The target was a helix-turn-helix transcriptional regulator from Bradyrhizobium.

Target sequence: MDVRAIFGTNMRRYRLAAELSQEELAARMGVEQYYISGLEAGRRNPTLETVARVAKALGVKVGQLFEERARVKGPQVGSRRKST

Starting antibody Fv, with heavy (H:) and light (L:) chains each numbered sequentially: VH: DVQLQESGPSLVKPSQTLSLTCSVTGDSIRFPYWSWIRKFPGNRLEYMGYVNGGDDTYYNPSLKSRISITRDTSKNQYYLDLNSVTTEDTATYYCANAFMYYWGQGTLVTVSA VL: DIVLTQSPATLSVTPGNSVSLSCRASQSFSNQLHWYQQKSHESPRLLIKFASTRASGIPSRFSGSGSGTDFTLSINSVETEDFGMYFCQQDSTEPYTFGGGTKLEIK

The predicted pose of the binder on its target:
């Protein structure tokens, strides 16, 4: 299990669902865009404090940023469709 | 398309609790965060607070002991409770999504004896 | 608290002319300064996010600039549909605040 890849993938998923660019998320966190890019690519090992700041900026629980997506049909209704 | 609609009483007596509902269609309120804003007579806007996907809240300190913002994701609704109102709480109340791209139409609430 | 002071309070303009609306902050903050338009009997509409980025669907005659404590909304060649209230808003520092607004009206 690559925890940095899981975090980065979920971070990107929630950022796109919130309609934020990497630059806009960076501004909300007070960091540069390249820092967001590095987190999402799994190239950085964030502190627990940074993880909490990402969760707050995206309006999600910390645990949601570490969910592994299982191939199980779920009740994912009412969410806005986002193409990637 | 996302639509937000406020509902609740248009008249509230002083010292009572103002309770409003925001019903959301076209998007899920699971995240990122969902806000309440009010506009006083004279066109002054106040950001009241939000609830987010983790059920964390932010409340404007001017309201902190009186305000509660909650949600029910199964109904796709979120709520405003403002306790101990006075005539100074008379305003048009808006719900809005994160970054306030989408706003409800607003509901005027008058606080009067 | 960051106080956002908008000037002028009222701006009278003939359609076709260009205007600039000012928003000044009581202390410096990041570029999380956003501009909203509100016409009579309508809900506010986001125009500019993060000081200079137009929101989706906003005409190019609207532009934003500034940083630190001084921010400007510019409208090139004002159209009749542009009359109404304009508010700046910051969400960089709690408590989040709005400016007092500028009314843009026909001359």
């Amino acid at each position: 299990m690559d925890v940095r890849a899981i975090f980065g993938t979920n971070m990107r998923r929630y950022r796109l669902a919130a309609e934020l660019s990497q630059e806009e998320l960076a501004a909300r966190m007070g960091v540069e865009q390249y820092y967001i890019s590095g987190l999402e690519a799994g190239r950085r090992n964030p502190t627990l404090e940074t993880v909490a700041r990402v969760a707050k900026a995206l309006g999600v629980k910390v645990g949601q940023l570490f969910e592994e997506r299982a191939r199980v049909k779920g009740p994912q209704v009412g969410s806005r469709r986002k193409s990637t | 398309d996302v639509q937000l609609q406020e509902s609740g009483p248009s008249l509230v007596k002083p010292s009572q609790t103002l309770s409003l509902t925001c019903s959301v269609t076209g998007d899920s309120i699971r995240f990122p965060y969902w806000s309440w804003i009010r506009k006083f007579p004279g066109n002054r806007l106040e950001y009241m607070g939000y609830v987010n996907g983790g059920d964390d809240t932010y409340y404007n300190p001017s309201l902190k002991s009186r305000i509660s913002i909650t949600r029910d994701t199964s109904k796709n609704q979120y709520y405003l409770d403002l306790n101990s109102v006075t005539t100074e709480d008379t305003a048009t109340y808006y719900c809005a999504n994160a970054f306030m791209y989408y706003w409800g139409q607003g509901t005027l609430v008058t606080v009067s004896a | 608290d960051i106080v956002l002071t908008q000037s002028p309070a009222t701006l009278s303009v003939t359609p076709g002319n260009s205007v600039s609306l000012s928003c000044r902050a009581s202390q410096s903050f990041s570029n999380q300064l956003h501009w909203y338009q509100q016409k009579s009997h309508e809900s506010p509409r986001l125009l500019i996010k993060f000081a200079s980025t137009r929101a989706s669907g906003i005409p190019s005659r609207f532009s934003g600039s500034g940083s630190g404590t001084d921010f400007t909304l510019s409208i090139n060649s004002v159209e009749t549909e542009d009359f109404g209230m304009y508010f700046c808003q910051q969400d960089s520092t709690e408590p989040y605040t709005f400016g007092g607004g500028t009314k843009l009206e026909i001359k």

Every structure and every verdict on binding below came from prediction, not measurement.

The binder carrying L:D91G was predicted to underperform the starting design, which remained the running best. The aspartate in CDR-L3 had formed a salt bridge with target R28. Glycine offered no charge to pair with the arginine, and the mutant could not be placed on the target with confidence.

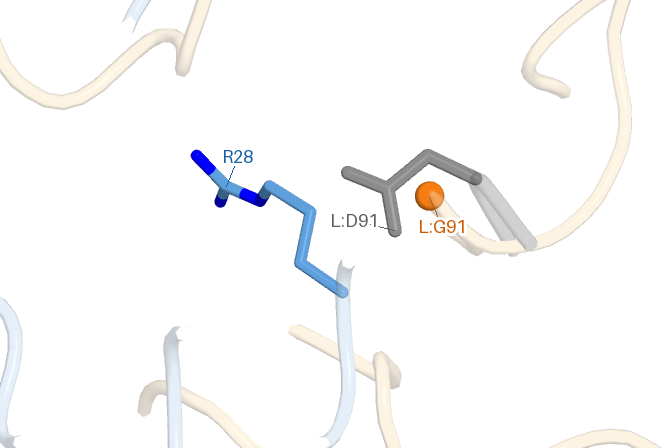
L:D91G beside target R28, with the old side chain in gray, the new residue in orange and the target in blue. In every panel, a dashed line is a polar contact in that particular model; only those that persist from model to model count as bonds in the text.

In silico, the affinity of H:G53E+L:D91N declined steeply relative to the running best. H:G53 in CDR-H2 had made a backbone-to-backbone hydrogen bond with target G59. One swap added bulk and charge there, while the other neutralized the partner of target R28. No reliable pose emerged, and either swap or both could have been responsible.

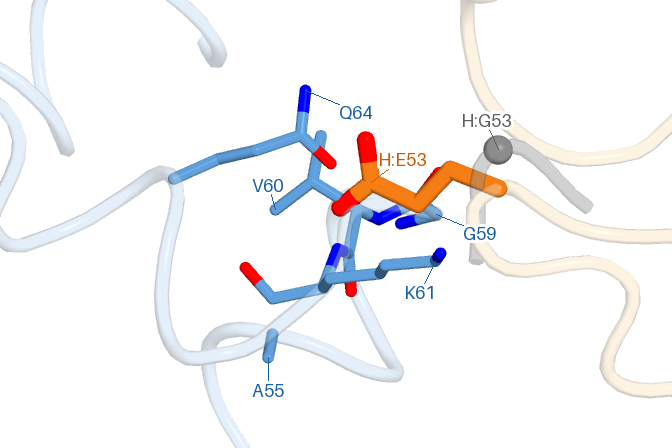
H:G53E laid onto the earlier pose, near target G59, V60 and K61.

In the L:D91Y mutant, predicted recognition of the target was far poorer than in the running best. The binding mode was again uncertain. Since both a tiny and a large neutral residue had fared worse than aspartate, the negative charge facing target R28 was probably what mattered.

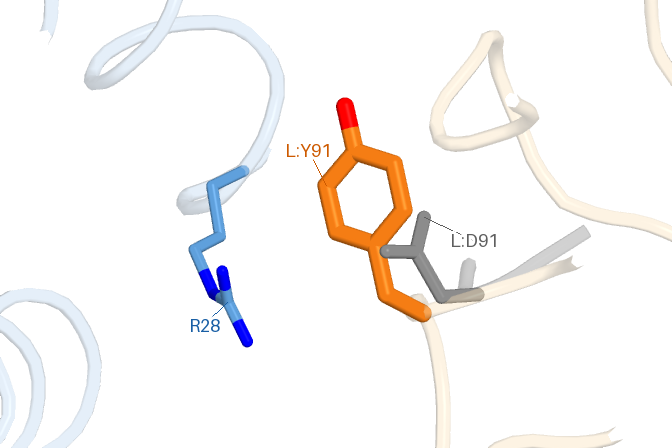
L:D91Y beside target R28.

The L:Q32L mutant seemed, by prediction, to bind more strongly than the running best, and took its place. This CDR-L1 residue lay against target R28 both before and after the swap. Arginine has a hydrocarbon stem beneath its charged tip, and leucine may have suited that surface better than a polar amide did.

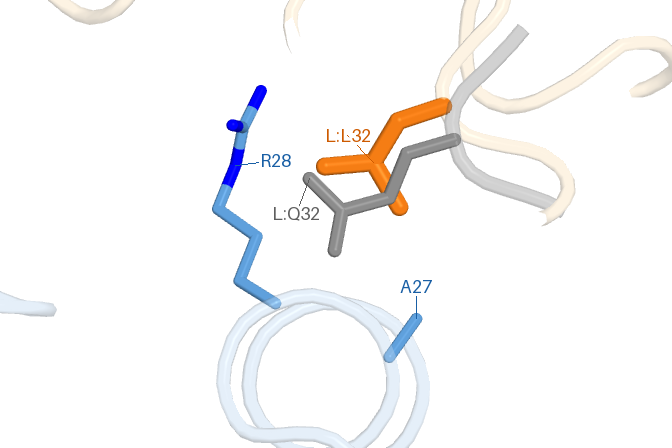
L:Q32L beside target A27 and R28.

With H:G53M, the binder fell short of the running best in computed binding. Where glycine had bonded to the backbone of target G59, methionine gave no dependable pose. This single swap suggested that the close approach of the two main chains left little room for a side chain, or required a conformation easiest for glycine.

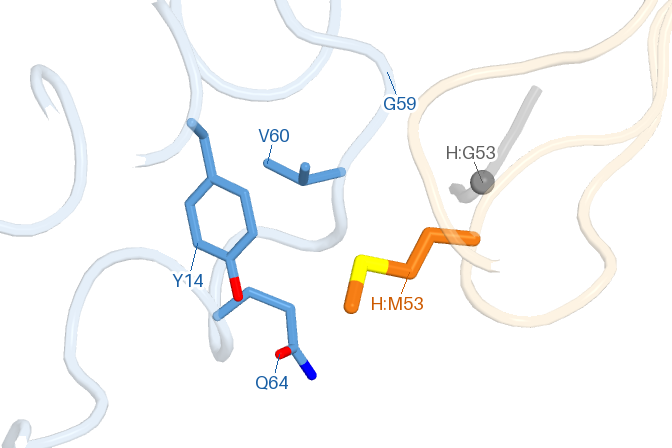
H:G53M near target Y14, G59, V60 and Q64.

The modelled affinity of H:F99N+L:L32V dropped below that of the running best. H:F99 in CDR-H3 had rested on target L20 and R28, and L:L32 on the same arginine. Both swaps reduced nonpolar surface, a plausible cost, but the mutant's placement was uncertain and their effects could not be separated.

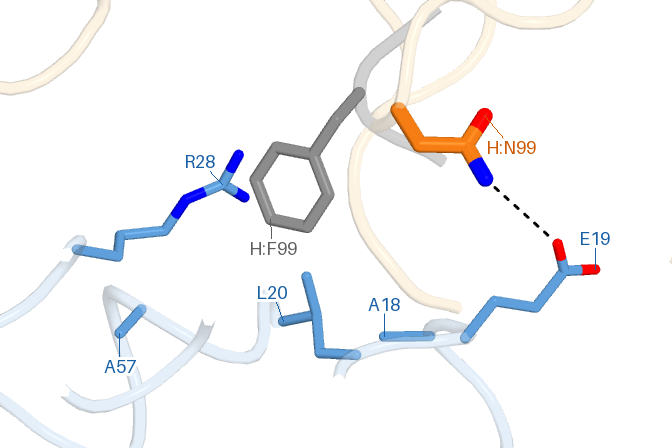
H:F99N near target L20, R28 and A57.

For H:G53S+L:H34I, computed recognition was much poorer than for the running best. L:H34 in CDR-L1 had only grazed target R28, while H:G53 had held the backbone bond to target G59. No trustworthy pose was found. The result fitted a preference for glycine at H:53, although the isoleucine may also have contributed.

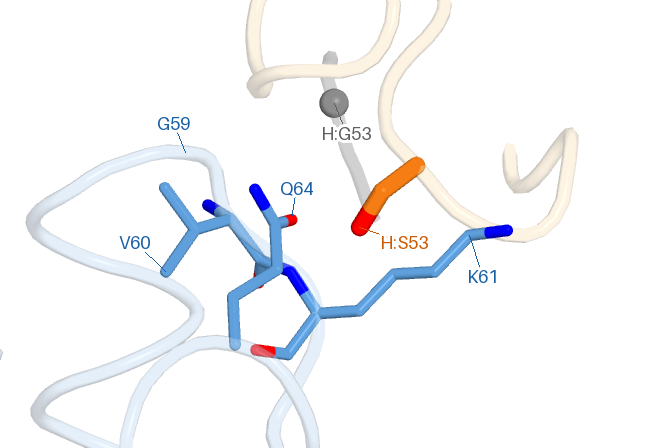
H:G53S laid onto the earlier pose, near target G59, V60, K61 and Q64.

The H:F99Y+L:K49R mutant was expected to bind about as strongly as the running best, and was not kept. Tyrosine preserved the packing against target L20 and R28 and added a hydrogen bond to the backbone of target A57. At framework position L:49, arginine retained the salt bridge to target E24, stopped packing against it, and bonded to the backbone of target E19. Nearby, H:Y101 gained contact with E19 as H:Y102 lost its hydrogen bond to it. The gains and losses may have cancelled.

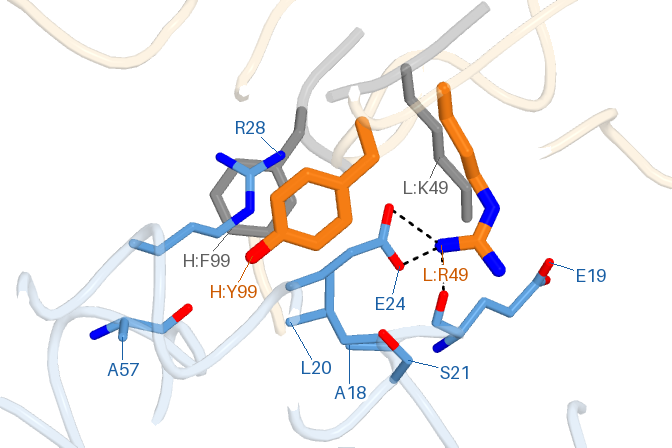
H:F99Y+L:K49R among target E19, L20, E24, R28 and A57.

The binder bearing H:F31I+H:P32G outperformed the running best in predicted binding, and both swaps were carried forward. In CDR-H1, phenylalanine had touched target A17 and proline target A18. Now isoleucine settled against target Y14 and V60, and glycine made a main-chain hydrogen bond with the backbone of target G59. Unlike proline, glycine has an amide hydrogen and wide conformational freedom, which may have let the loop fit more closely, though neither swap was tested alone. Elsewhere, H:D56 gained a salt bridge to target K56, and H:Y101 packed against target E19.

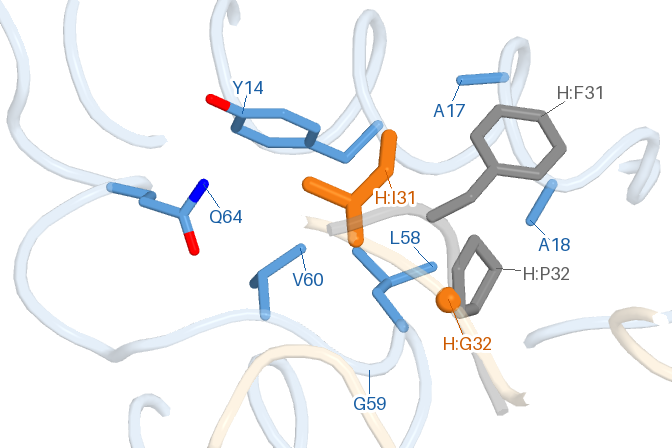
H:F31I+H:P32G near target Y14, A17, A18, G59 and V60.

In silico, affinity declined with H:N52V+H:Y101K relative to the running best. Valine in CDR-H2 still lay against target G59, but neighboring H:G53 lost its backbone bond to that residue. In CDR-H3, lysine formed a salt bridge with target E19, replacing the tyrosine's packing and its hydrogen bond to the E19 backbone. This mutant alone could not show which change was costly.

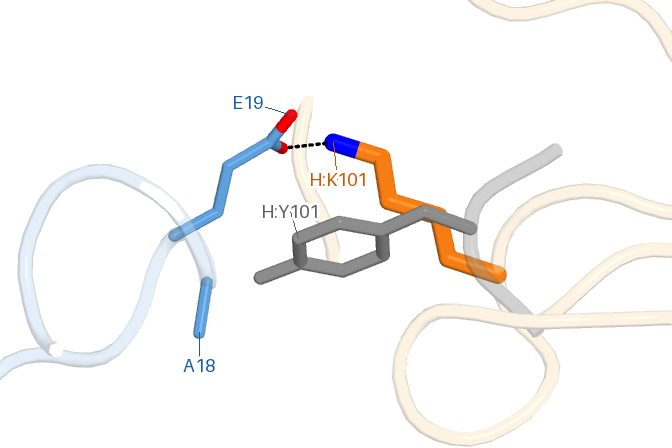
H:Y101K, one of the paired swaps, beside target A18 and E19.

In the H:Y33N+L:F50K mutant, modelled recognition was far weaker than in the running best. H:Y33 in CDR-H1 had bonded to the backbone of target K56 and leaned on target G59, whereas asparagine scarcely reached either. L:F50 in CDR-L2 had covered target E24, A27 and R28; lysine kept only E24, adding a salt bridge there and a bond to the backbone of target E19. The binder shifted, and H:F99 left target L20, among other rearrangements. The new contacts apparently could not make up for the two aromatic rings.

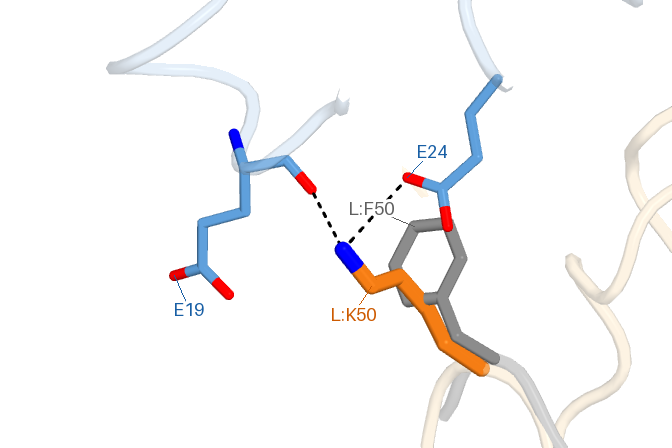
L:F50K near target E19 and E24, with the old binder laid onto the new pose.

The H:Y101G mutant appeared in the prediction to bind about as strongly as the running best, which stayed unchanged. Glycine gave up the tyrosine's contacts with target E19, while H:M100 came to rest against that glutamate. Either the ring had contributed little or its neighbor compensated.

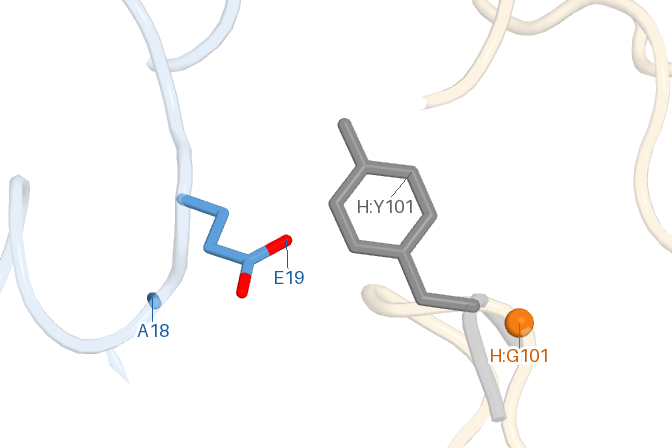
H:Y101G beside target A18 and E19.

Carrying H:Y101K alone, the binder was predicted to surpass the running best, and the swap was kept. Lysine again formed a salt bridge with target E19, suggesting that a complementary charge offered more there than tyrosine or glycine did. The earlier paired loss could now be traced to H:N52V, perhaps through the missing backbone bond at H:G53.

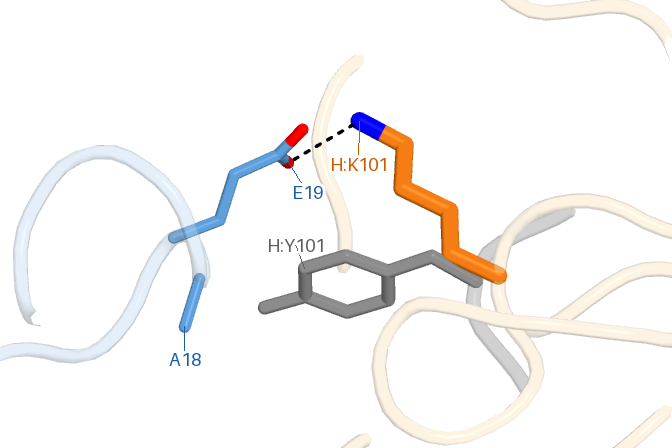
H:Y101K beside target A18 and E19.

The computed affinity of H:I31L fell relative to the running best. Both isomers touched target Y14 and V60, so the contacts did not explain the difference. Isoleucine branches closer to the backbone and may simply have fitted better.

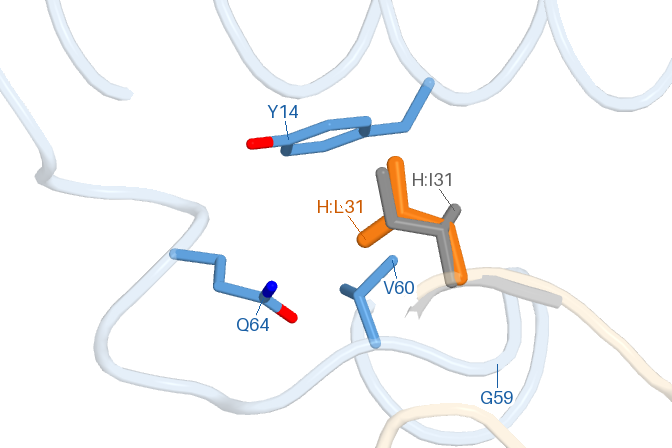
H:I31L near target Y14 and V60.

With H:A98G+L:A51V, predicted recognition improved over the running best, and both swaps were adopted. Neither H:98 in CDR-H3 nor L:51 in CDR-L2 made lasting contact with the target before or after, and the salt bridge from H:D56 to target K56 disappeared. The contacts left this gain unexplained, although an indirect effect on loop shape was possible.

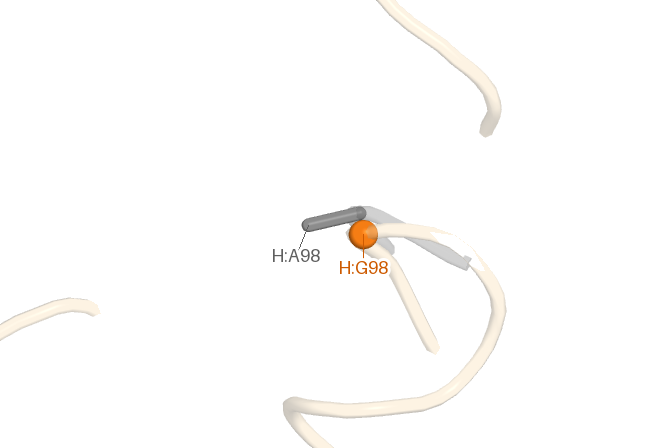
H:A98G, with no target residue close enough to be drawn.

The H:I31G mutant was expected to bind less strongly than the running best. Isoleucine had nestled against target Y14 and V60, whereas glycine merely brushed target G59 and V60. Losing that hydrophobic contact probably outweighed the new packing of H:Y102 against target E19.

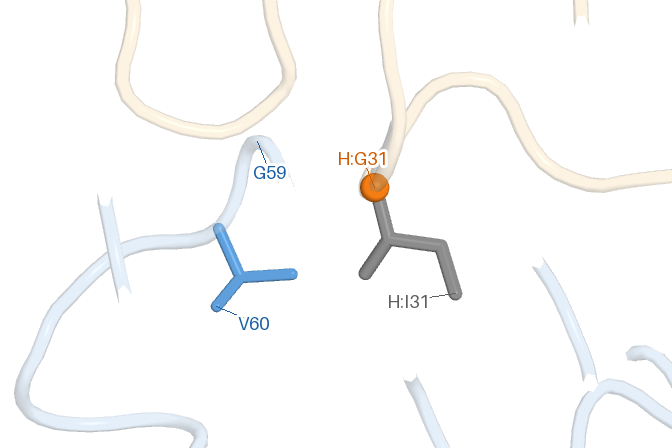
H:I31G near target G59 and V60, with the old binder laid onto the new pose.

The binder with L:L32N underperformed the running best in modelled binding. Leucine had lain across target A27 and R28, which asparagine hardly reached. Both amides tried here had thus ranked below leucine, supporting a preference for a nonpolar side chain.

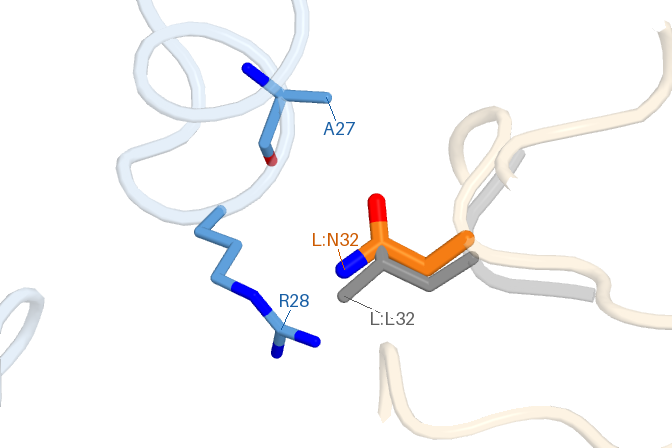
L:L32N beside target A27 and R28.

The best design overall carried H:F31I+H:P32G+H:A98G+H:Y101K+L:Q32L+L:A51V. It was predicted to bind far better than the starting design, with a confidently modelled interface.

Final sequence: VH: DVQLQESGPSLVKPSQTLSLTCSVTGDSIRIGYWSWIRKFPGNRLEYMGYVNGGDDTYYNPSLKSRISITRDTSKNQYYLDLNSVTTEDTATYYCANGFMKYWGQGTLVTVSA VL: DIVLTQSPATLSVTPGNSVSLSCRASQSFSNLLHWYQQKSHESPRLLIKFVSTRASGIPSRFSGSGSGTDFTLSINSVETEDFGMYFCQQDSTEPYTFGGGTKLEIK

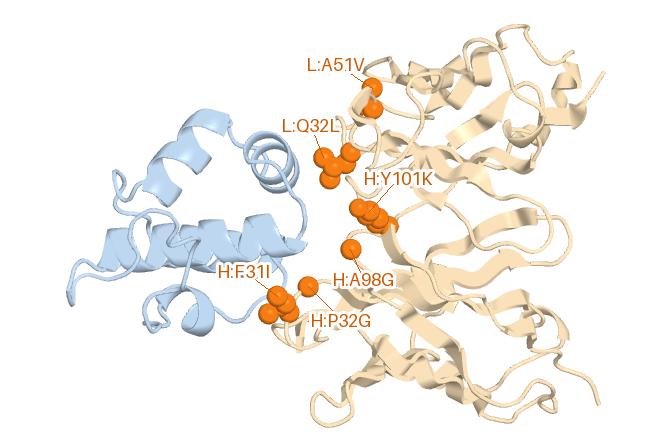
The whole final complex, with the target in pale blue, the binder in pale orange and side chains that differ from the start as orange spheres.

The predictions favored a binder that met target R28 with both charge and nonpolar surface: aspartate at L:91 for the salt bridge, leucine at L:32, and aromatic rings at H:99 and L:50, which also covered target L20. The target's acidic E19 and E24 were best served by positive side chains at H:101 and L:49, with H:Y102 adding a hydrogen bond to E19.

Along the target loop around G59, the favored design paired backbone with backbone through glycines at H:32 and H:53. These were supported by H:Y33 and H:N52, by isoleucine at H:31 against target Y14 and V60, and by H:D55 paired with target K61. The predictions argued against removing the charge at L:91, adding a side chain at H:53, placing valine at H:52, trading the isoleucine at H:31 for leucine or glycine, and putting an amide at L:32. Polar, nonaromatic replacements for the rings at H:33, H:99 and L:50 were also disfavored, though that evidence came only from paired swaps.